# Edits to an antibody Fv against UPF0122 protein HGB31_00075

The target is UPF0122 protein HGB31_00075 from an Erysipelotrichaceae bacterium.

Target (residues named without a prefix): MIKTDRMNYLLDFYKELLTDHQRSIAELHFYEDLSLSEITDHTQNSRAAVHESLKRVEQLLEEYESKLHLVEKYLLRKTQIDALRALNNDIVTQIAQNIDDLDQKEPK

Starting Fv (heavy chain H: and light chain L:, each numbered sequentially): VH: EVQLVESGGGLVKPGGSLKLSCTASGFTFSYFGMSWVRQTPEKRLEWVAFIRGYSIYIYYPDTVKGRFTISRDNAENTLYLQMSSLKSEDTAIYYCARRVRNKIEYWGLGTTLTVSS VL: DIQMTQSPSSLSASLGGRVTITCKASQDVDYKVAWYQHKPGKGPRLLIHYSKFLAPGIPSRFSGSGSGRDYSFSISNLEPEDVATYYCLQYYYSRSFGAGTKLELK

All structures and binding effects here are model predictions, and experiments might show something different.

## 1. H:Y57K and L:Y50R

In the starting design, the initial reference, H:Tyr57 of CDR-H2 rests against Asp12 and Lys105, and L:Tyr50 of CDR-L2 against Leu28, Glu32 and His42. For this pair, predicted binding is much lower. The mutant cannot be placed reliably on the target. Flexible cations may replace the broad rings poorly despite nearby acids, although neither edit is isolated.

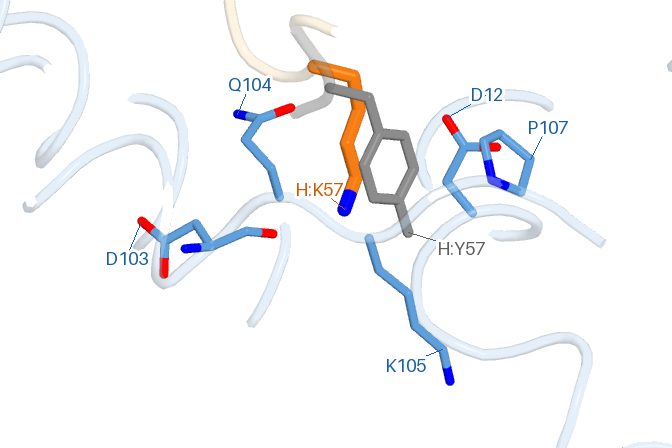
H:Y57K, overlaid on the reference pose near Asp12 and Lys105, with the old side chain gray, the new one orange and target residues blue. Each close-up shows one of several predicted models, with close polar atoms joined by dashes; the text goes by what most predictions agree on, which may be fewer bonds.

## 2. H:I56V

H:Ile56 in CDR-H2 touches Phe13 and Tyr74. As a variant of the reference, H:I56V is a weaker predicted binder. Its position on the target is uncertain. Valine, one carbon smaller, may fill this aromatic patch less well.

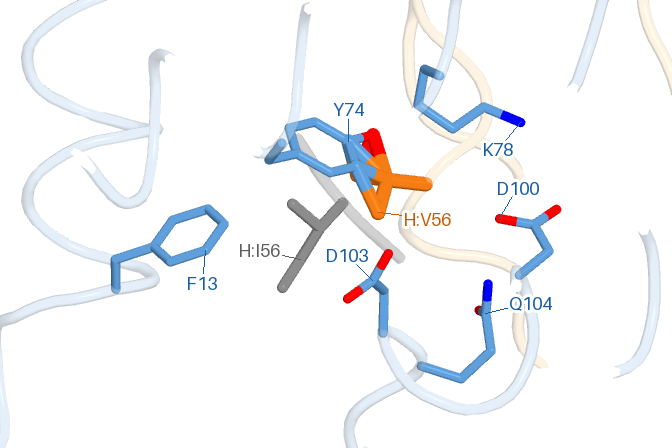
H:I56V beside Phe13 and Tyr74.

## 3. H:F29D

H:Phe29 in CDR-H1 has no consistent target contact. Applied to this binder, H:F29D is predicted to be highly beneficial, and the mutant becomes the reference.

The aspartate only grazes Asp5, which does not explain the gain. However, nearby H:Tyr31 now meets Asn8 and hydrogen-bonds to Asp12, and H:Arg52 reaches the target's Tyr31. H:Arg101 leaves that tyrosine, and H:Lys103 loses its bond to the Glu32 backbone. Removing the phenyl ring may let the loops settle differently.

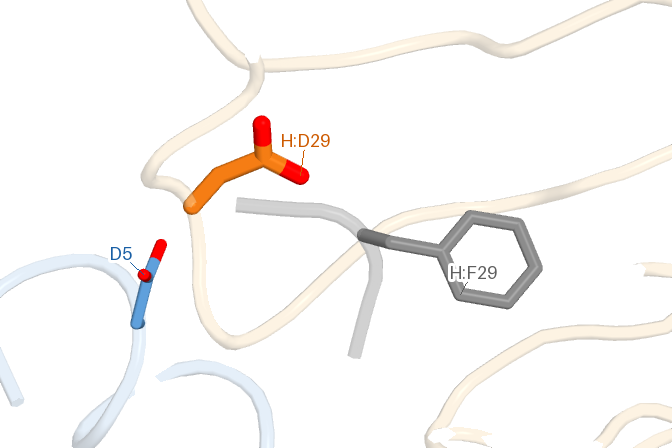
H:F29D near Asp5, with the earlier binder overlaid on the mutant's pose.

## 4. H:D29E and H:R99F

H:Asp29 skims Asp5, while H:Arg99 in CDR-H3 makes no lasting contact. After both edits, the binder is expected to hold the target about as tightly as the reference, which is retained. Glutamate likewise skims Asp5, and phenylalanine stays unengaged. H:Asn102 trades its bond to Asp33 for one to Glu32. Both positions appear peripheral, and the charge at H:29 is conserved.

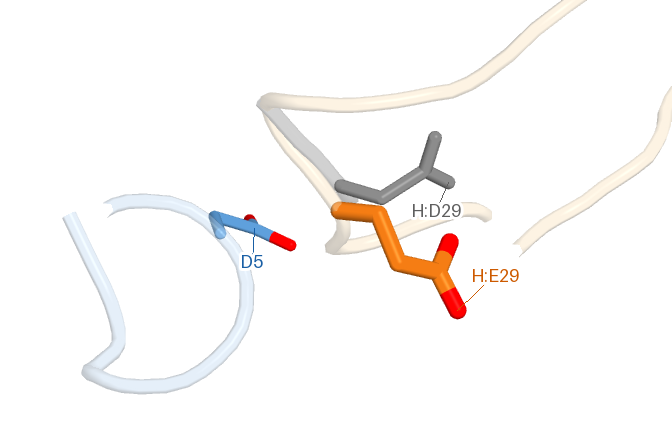
H:D29E near Asp5.

## 5. H:I56E and H:Y59N

H:Ile56 now lies against Asp12, Phe13, Tyr74 and Lys105, with a backbone hydrogen bond to the last. H:Tyr59, also in CDR-H2, has no steady partner. Grafting these edits onto the reference greatly loosens its predicted grip.

The pose shifts: H:Glu56 lies against Lys78, H:Asn59 brushes Gln104, and CDR-H3 loses backbone bonds to Asp33. A carboxylate probably suits the aromatic patch beside Asp12 poorly, though H:Y59N may contribute.

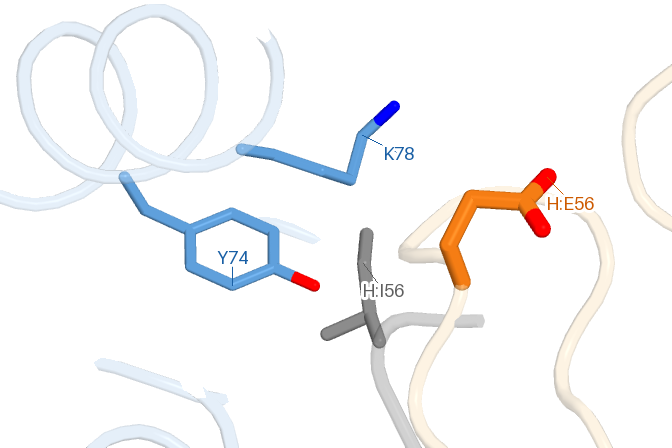
H:I56E near Tyr74 and Lys78, with the reference overlaid on the mutant's pose.

## 6. H:I58F and L:Y50T

H:Ile58 in CDR-H2 touches Gln104, and L:Tyr50 spans Leu28, Glu32 and His42. With both edits, the prediction is a poorer binder than the reference.

H:Phe58 keeps Gln104 and adds a backbone bond to Lys105. L:Thr50 only grazes Glu32, Leu34 and His42, while H:Tyr31 loses contact with Asn8, Tyr9 and Asp12. Threonine seems too short to replace the ring, but the two effects cannot be separated.

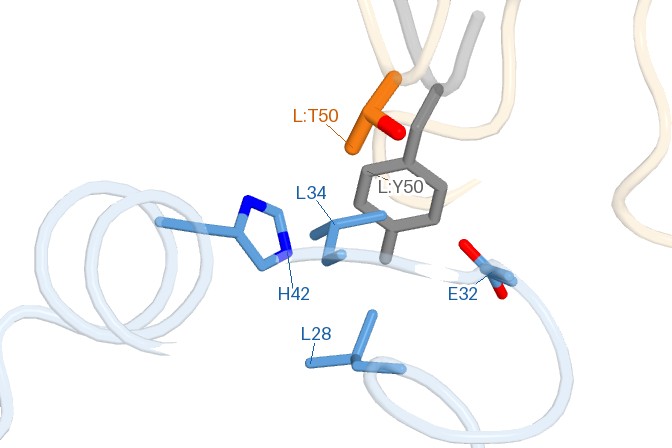
L:Y50T among Leu28, Glu32, Leu34 and His42.

## 7. H:Y57D

H:Tyr57 contacts Asp12 and Lys105 and hydrogen-bonds to Lys15. For H:Y57D, predicted binding is lower. The binder moves, the aspartate bonds to Tyr9 and Tyr74, and H:Ile56 loses Asp12 and Phe13. Since the mutant containing lysine here also fares poorly, loss of the ring is a plausible shared cause. Repulsion from Asp12 may add to it here.

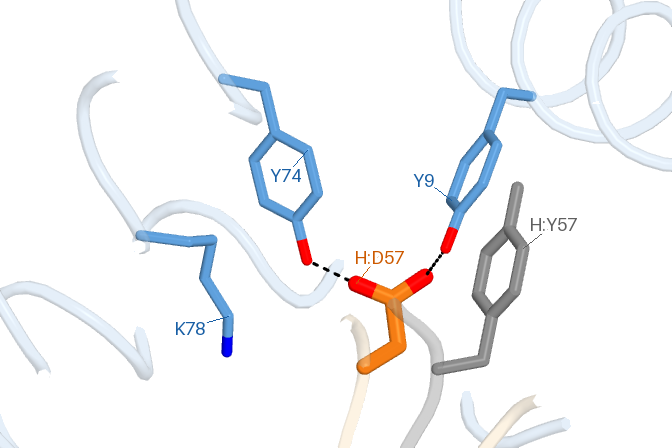
H:Y57D near Tyr9, Tyr74 and Lys78, with the reference overlaid on the mutant's pose.

## 8. H:Y54A

H:Tyr54 in CDR-H2 leans on Tyr74 and Lys78 and hydrogen-bonds to Asp82. As a variant of the reference, H:Y54A is predicted to be about equally effective, and it is not carried forward. Alanine fits against Tyr9 and Tyr74, bonding to the latter through its backbone. Close approach of the loop may make up for the missing ring.

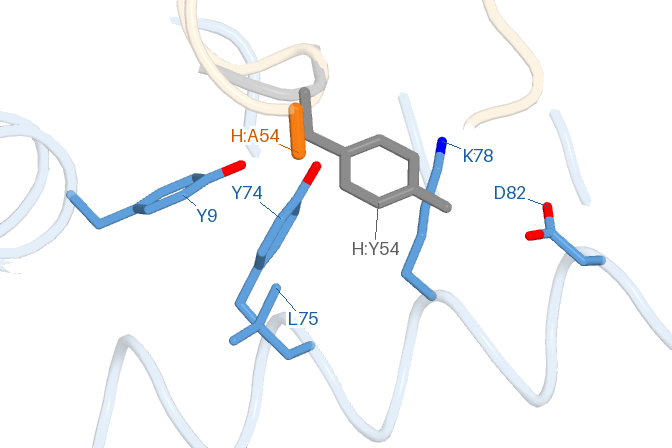
H:Y54A among Tyr9, Tyr74, Lys78 and Asp82.

## 9. H:K103Y

H:Lys103 in CDR-H3 forms a salt bridge with Glu38 and a backbone bond to Asp33. Applied to this binder, H:K103Y is predicted to be detrimental. Tyrosine touches Glu32 and Asp33 and hydrogen-bonds to Glu32, but the salt bridge disappears. This acidic cluster probably prefers a positive charge to a neutral ring.

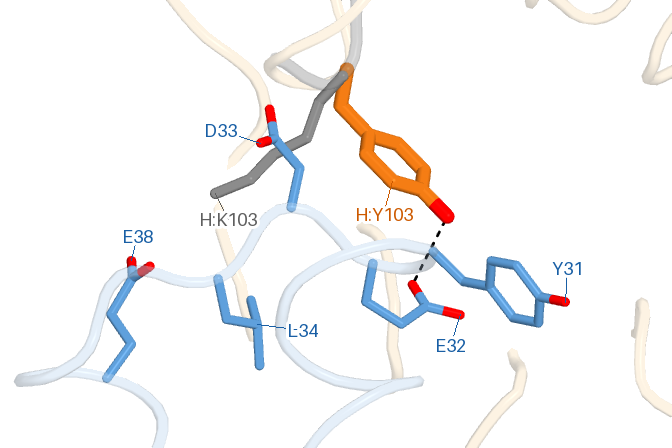
H:K103Y beside Glu32, Asp33 and Glu38.

## 10. H:R99K

H:Arg99 has no regular partner on the target. After H:R99K, the modelled binder holds on about as tightly as the reference, which stays in place. Lysine is also unengaged, and the backbone bonds from H:Asn102 and H:Lys103 to Asp33 lapse without evident cost. Together with the phenylalanine mutant, this suggests a tolerant position.

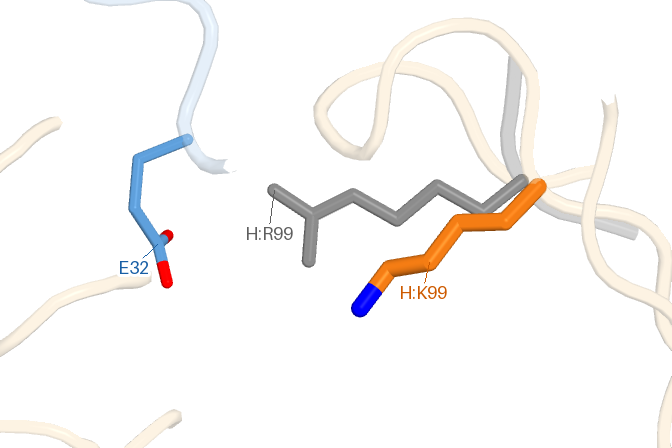
H:R99K with Glu32 nearby.

## 11. H:N102Q and L:F53L

H:Asn102 in CDR-H3 bonds to Asp33 through its backbone, and L:Phe53 in CDR-L2 covers Leu34 and Glu38. Grafting both edits onto the reference sharply loosens its computed grip.

H:Gln102 scarcely reaches Asp33, and L:Leu53 keeps Leu34 but loses Glu38, although L:Tyr50 gains a bond to His42. The Asp33 bond is dispensable in mutant 10, which points tentatively to the lost ring, but these modest changes do not fully explain so large a drop.

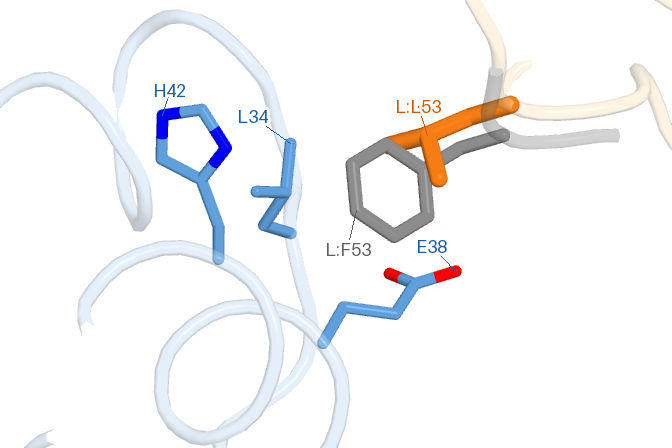
L:F53L beside Leu34, Glu38 and His42.

## 12. L:K32E

L:Lys32 in CDR-L1 lightly touches the target's Glu32. L:K32E is likely on par with the reference in predicted binding and is not kept. The new glutamate forms a salt bridge with Lys108 but sits near the like charge of Glu32, so attraction and repulsion may cancel.

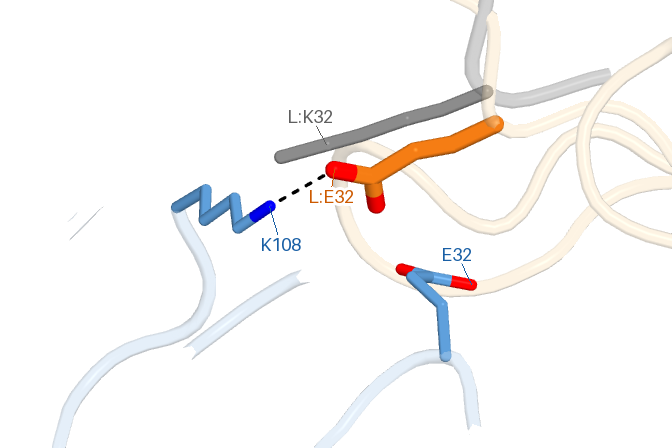
L:K32E with the target's Glu32 and Lys108.

## 13. H:I56W and L:H49N

H:Ile56 contacts Asp12, Phe13, Tyr74 and Lys105, while framework residue L:His49 hydrogen-bonds to Glu32. For this pair, predicted binding is steady, and the reference stands.

Tryptophan preserves the isoleucine's contacts and adds a backbone bond to Tyr74, whereas L:Asn49 only brushes Glu32. The aromatic patch apparently accepts a larger hydrophobic group, though a gain at one site could mask a loss at the other.

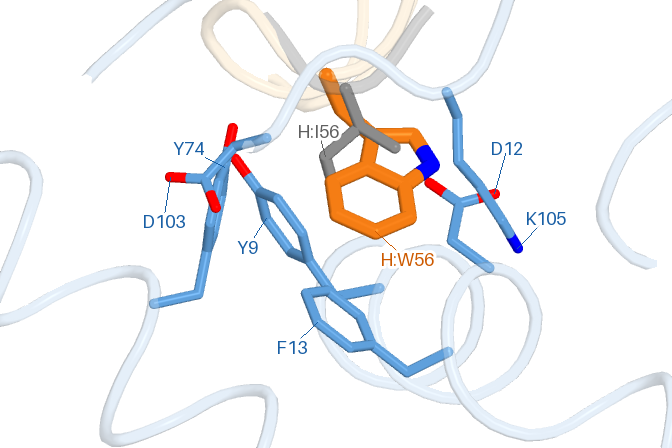
H:I56W among Asp12, Phe13, Tyr74 and Lys105.

## 14. H:S55E and L:Y93G

H:Ser55 in CDR-H2 hydrogen-bonds to Tyr74 and Lys78, and L:Tyr93 in CDR-L3 has no stable contact. As a variant of the reference, this mutant is a stronger predicted binder, and both edits are carried forward.

H:Glu55 forms a salt bridge with Lys78, despite lying near Asp100. L:Gly93 grazes Pro107 and Lys108, while H:Tyr57 gains Pro107 and switches its hydrogen bond from Lys15 to Asp12. Charge pairing and extra room for the target's C-terminal tail could each contribute.

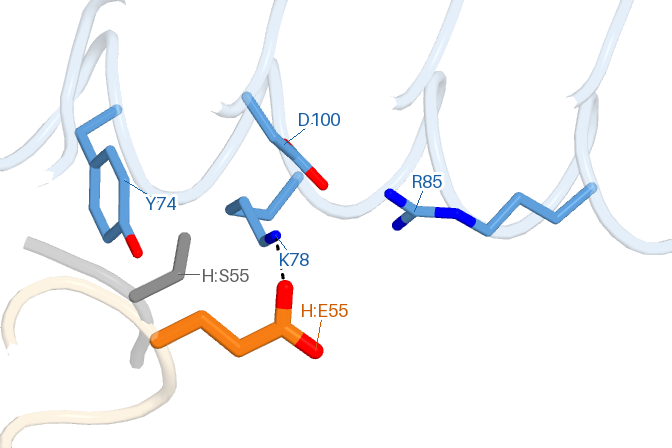
H:S55E among Tyr74, Lys78, Arg85 and Asp100.

## 15. H:Y31P and L:Y31L

H:Tyr31 in CDR-H1 lies along Asp5, Asn8, Tyr9 and Asp12, hydrogen-bonding to the last. L:Tyr31 in CDR-L1 rests on His42. Applied to this binder, the pair is predicted to be detrimental.

Proline makes no steady contact, and leucine hardly reaches His42. H:Tyr57 also loses its bond to Asp12, and L:Lys52 its salt bridge with Asp41. Uncovering the target's N-terminal helix is a plausible cause, although either edit could be responsible.

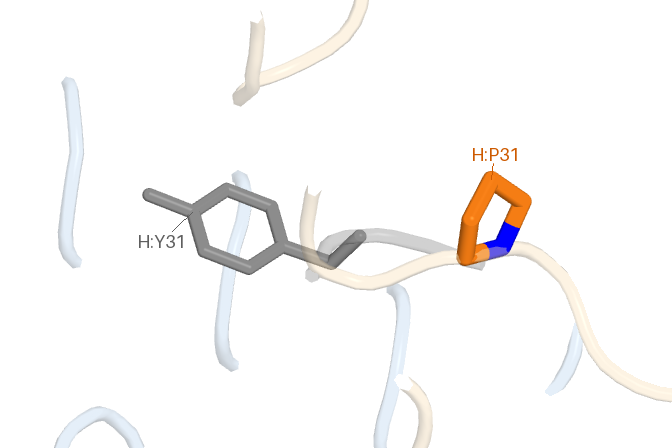
H:Y31P, with the reference overlaid on the mutant's pose and no target residue close enough to draw.

## What the target favors

The best design is mutant 14, carrying H:F29D, H:S55E and L:Y93G. It is predicted to bind far better than the starting Fv, with a confidently modelled interface.

Final sequence: VH: EVQLVESGGGLVKPGGSLKLSCTASGFTDSYFGMSWVRQTPEKRLEWVAFIRGYEIYIYYPDTVKGRFTISRDNAENTLYLQMSSLKSEDTAIYYCARRVRNKIEYWGLGTTLTVSS VL: DIQMTQSPSSLSASLGGRVTITCKASQDVDYKVAWYQHKPGKGPRLLIHYSKFLAPGIPSRFSGSGSGRDYSFSISNLEPEDVATYYCLQYYGSRSFGAGTKLELK

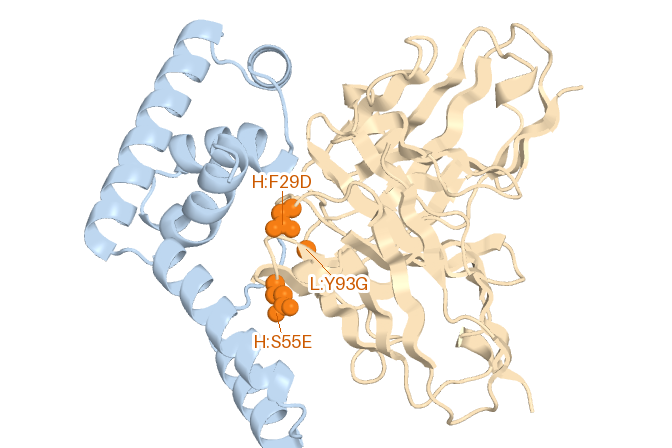
The final complex, with the target pale blue, the binder pale orange and side chains differing from the start as orange spheres.

On the heavy-chain side, the predictions favor a sizeable hydrophobic residue at H:56 against Phe13 and Tyr74, and tyrosines at H:31 and H:57 around Asp12. They also favor an acid over phenylalanine at H:29, probably for an indirect reason. Glutamate at H:55, facing Lys78, and glycine at L:93 are supported only as a pair.

At the target's acidic patch, the predictions favor lysine at H:103 opposite Glu38. The rings of L:Tyr50 and L:Phe53, covering Leu28, Glu32, Leu34, Glu38 and His42, also appear worth keeping, though both are tested only alongside other edits.

Positions H:54, H:99 and L:32 tolerate the substitutions tried. The predictions argue against shrinking or charging H:56, replacing the main contact rings with small or charged side chains, and removing the positive charge at H:103.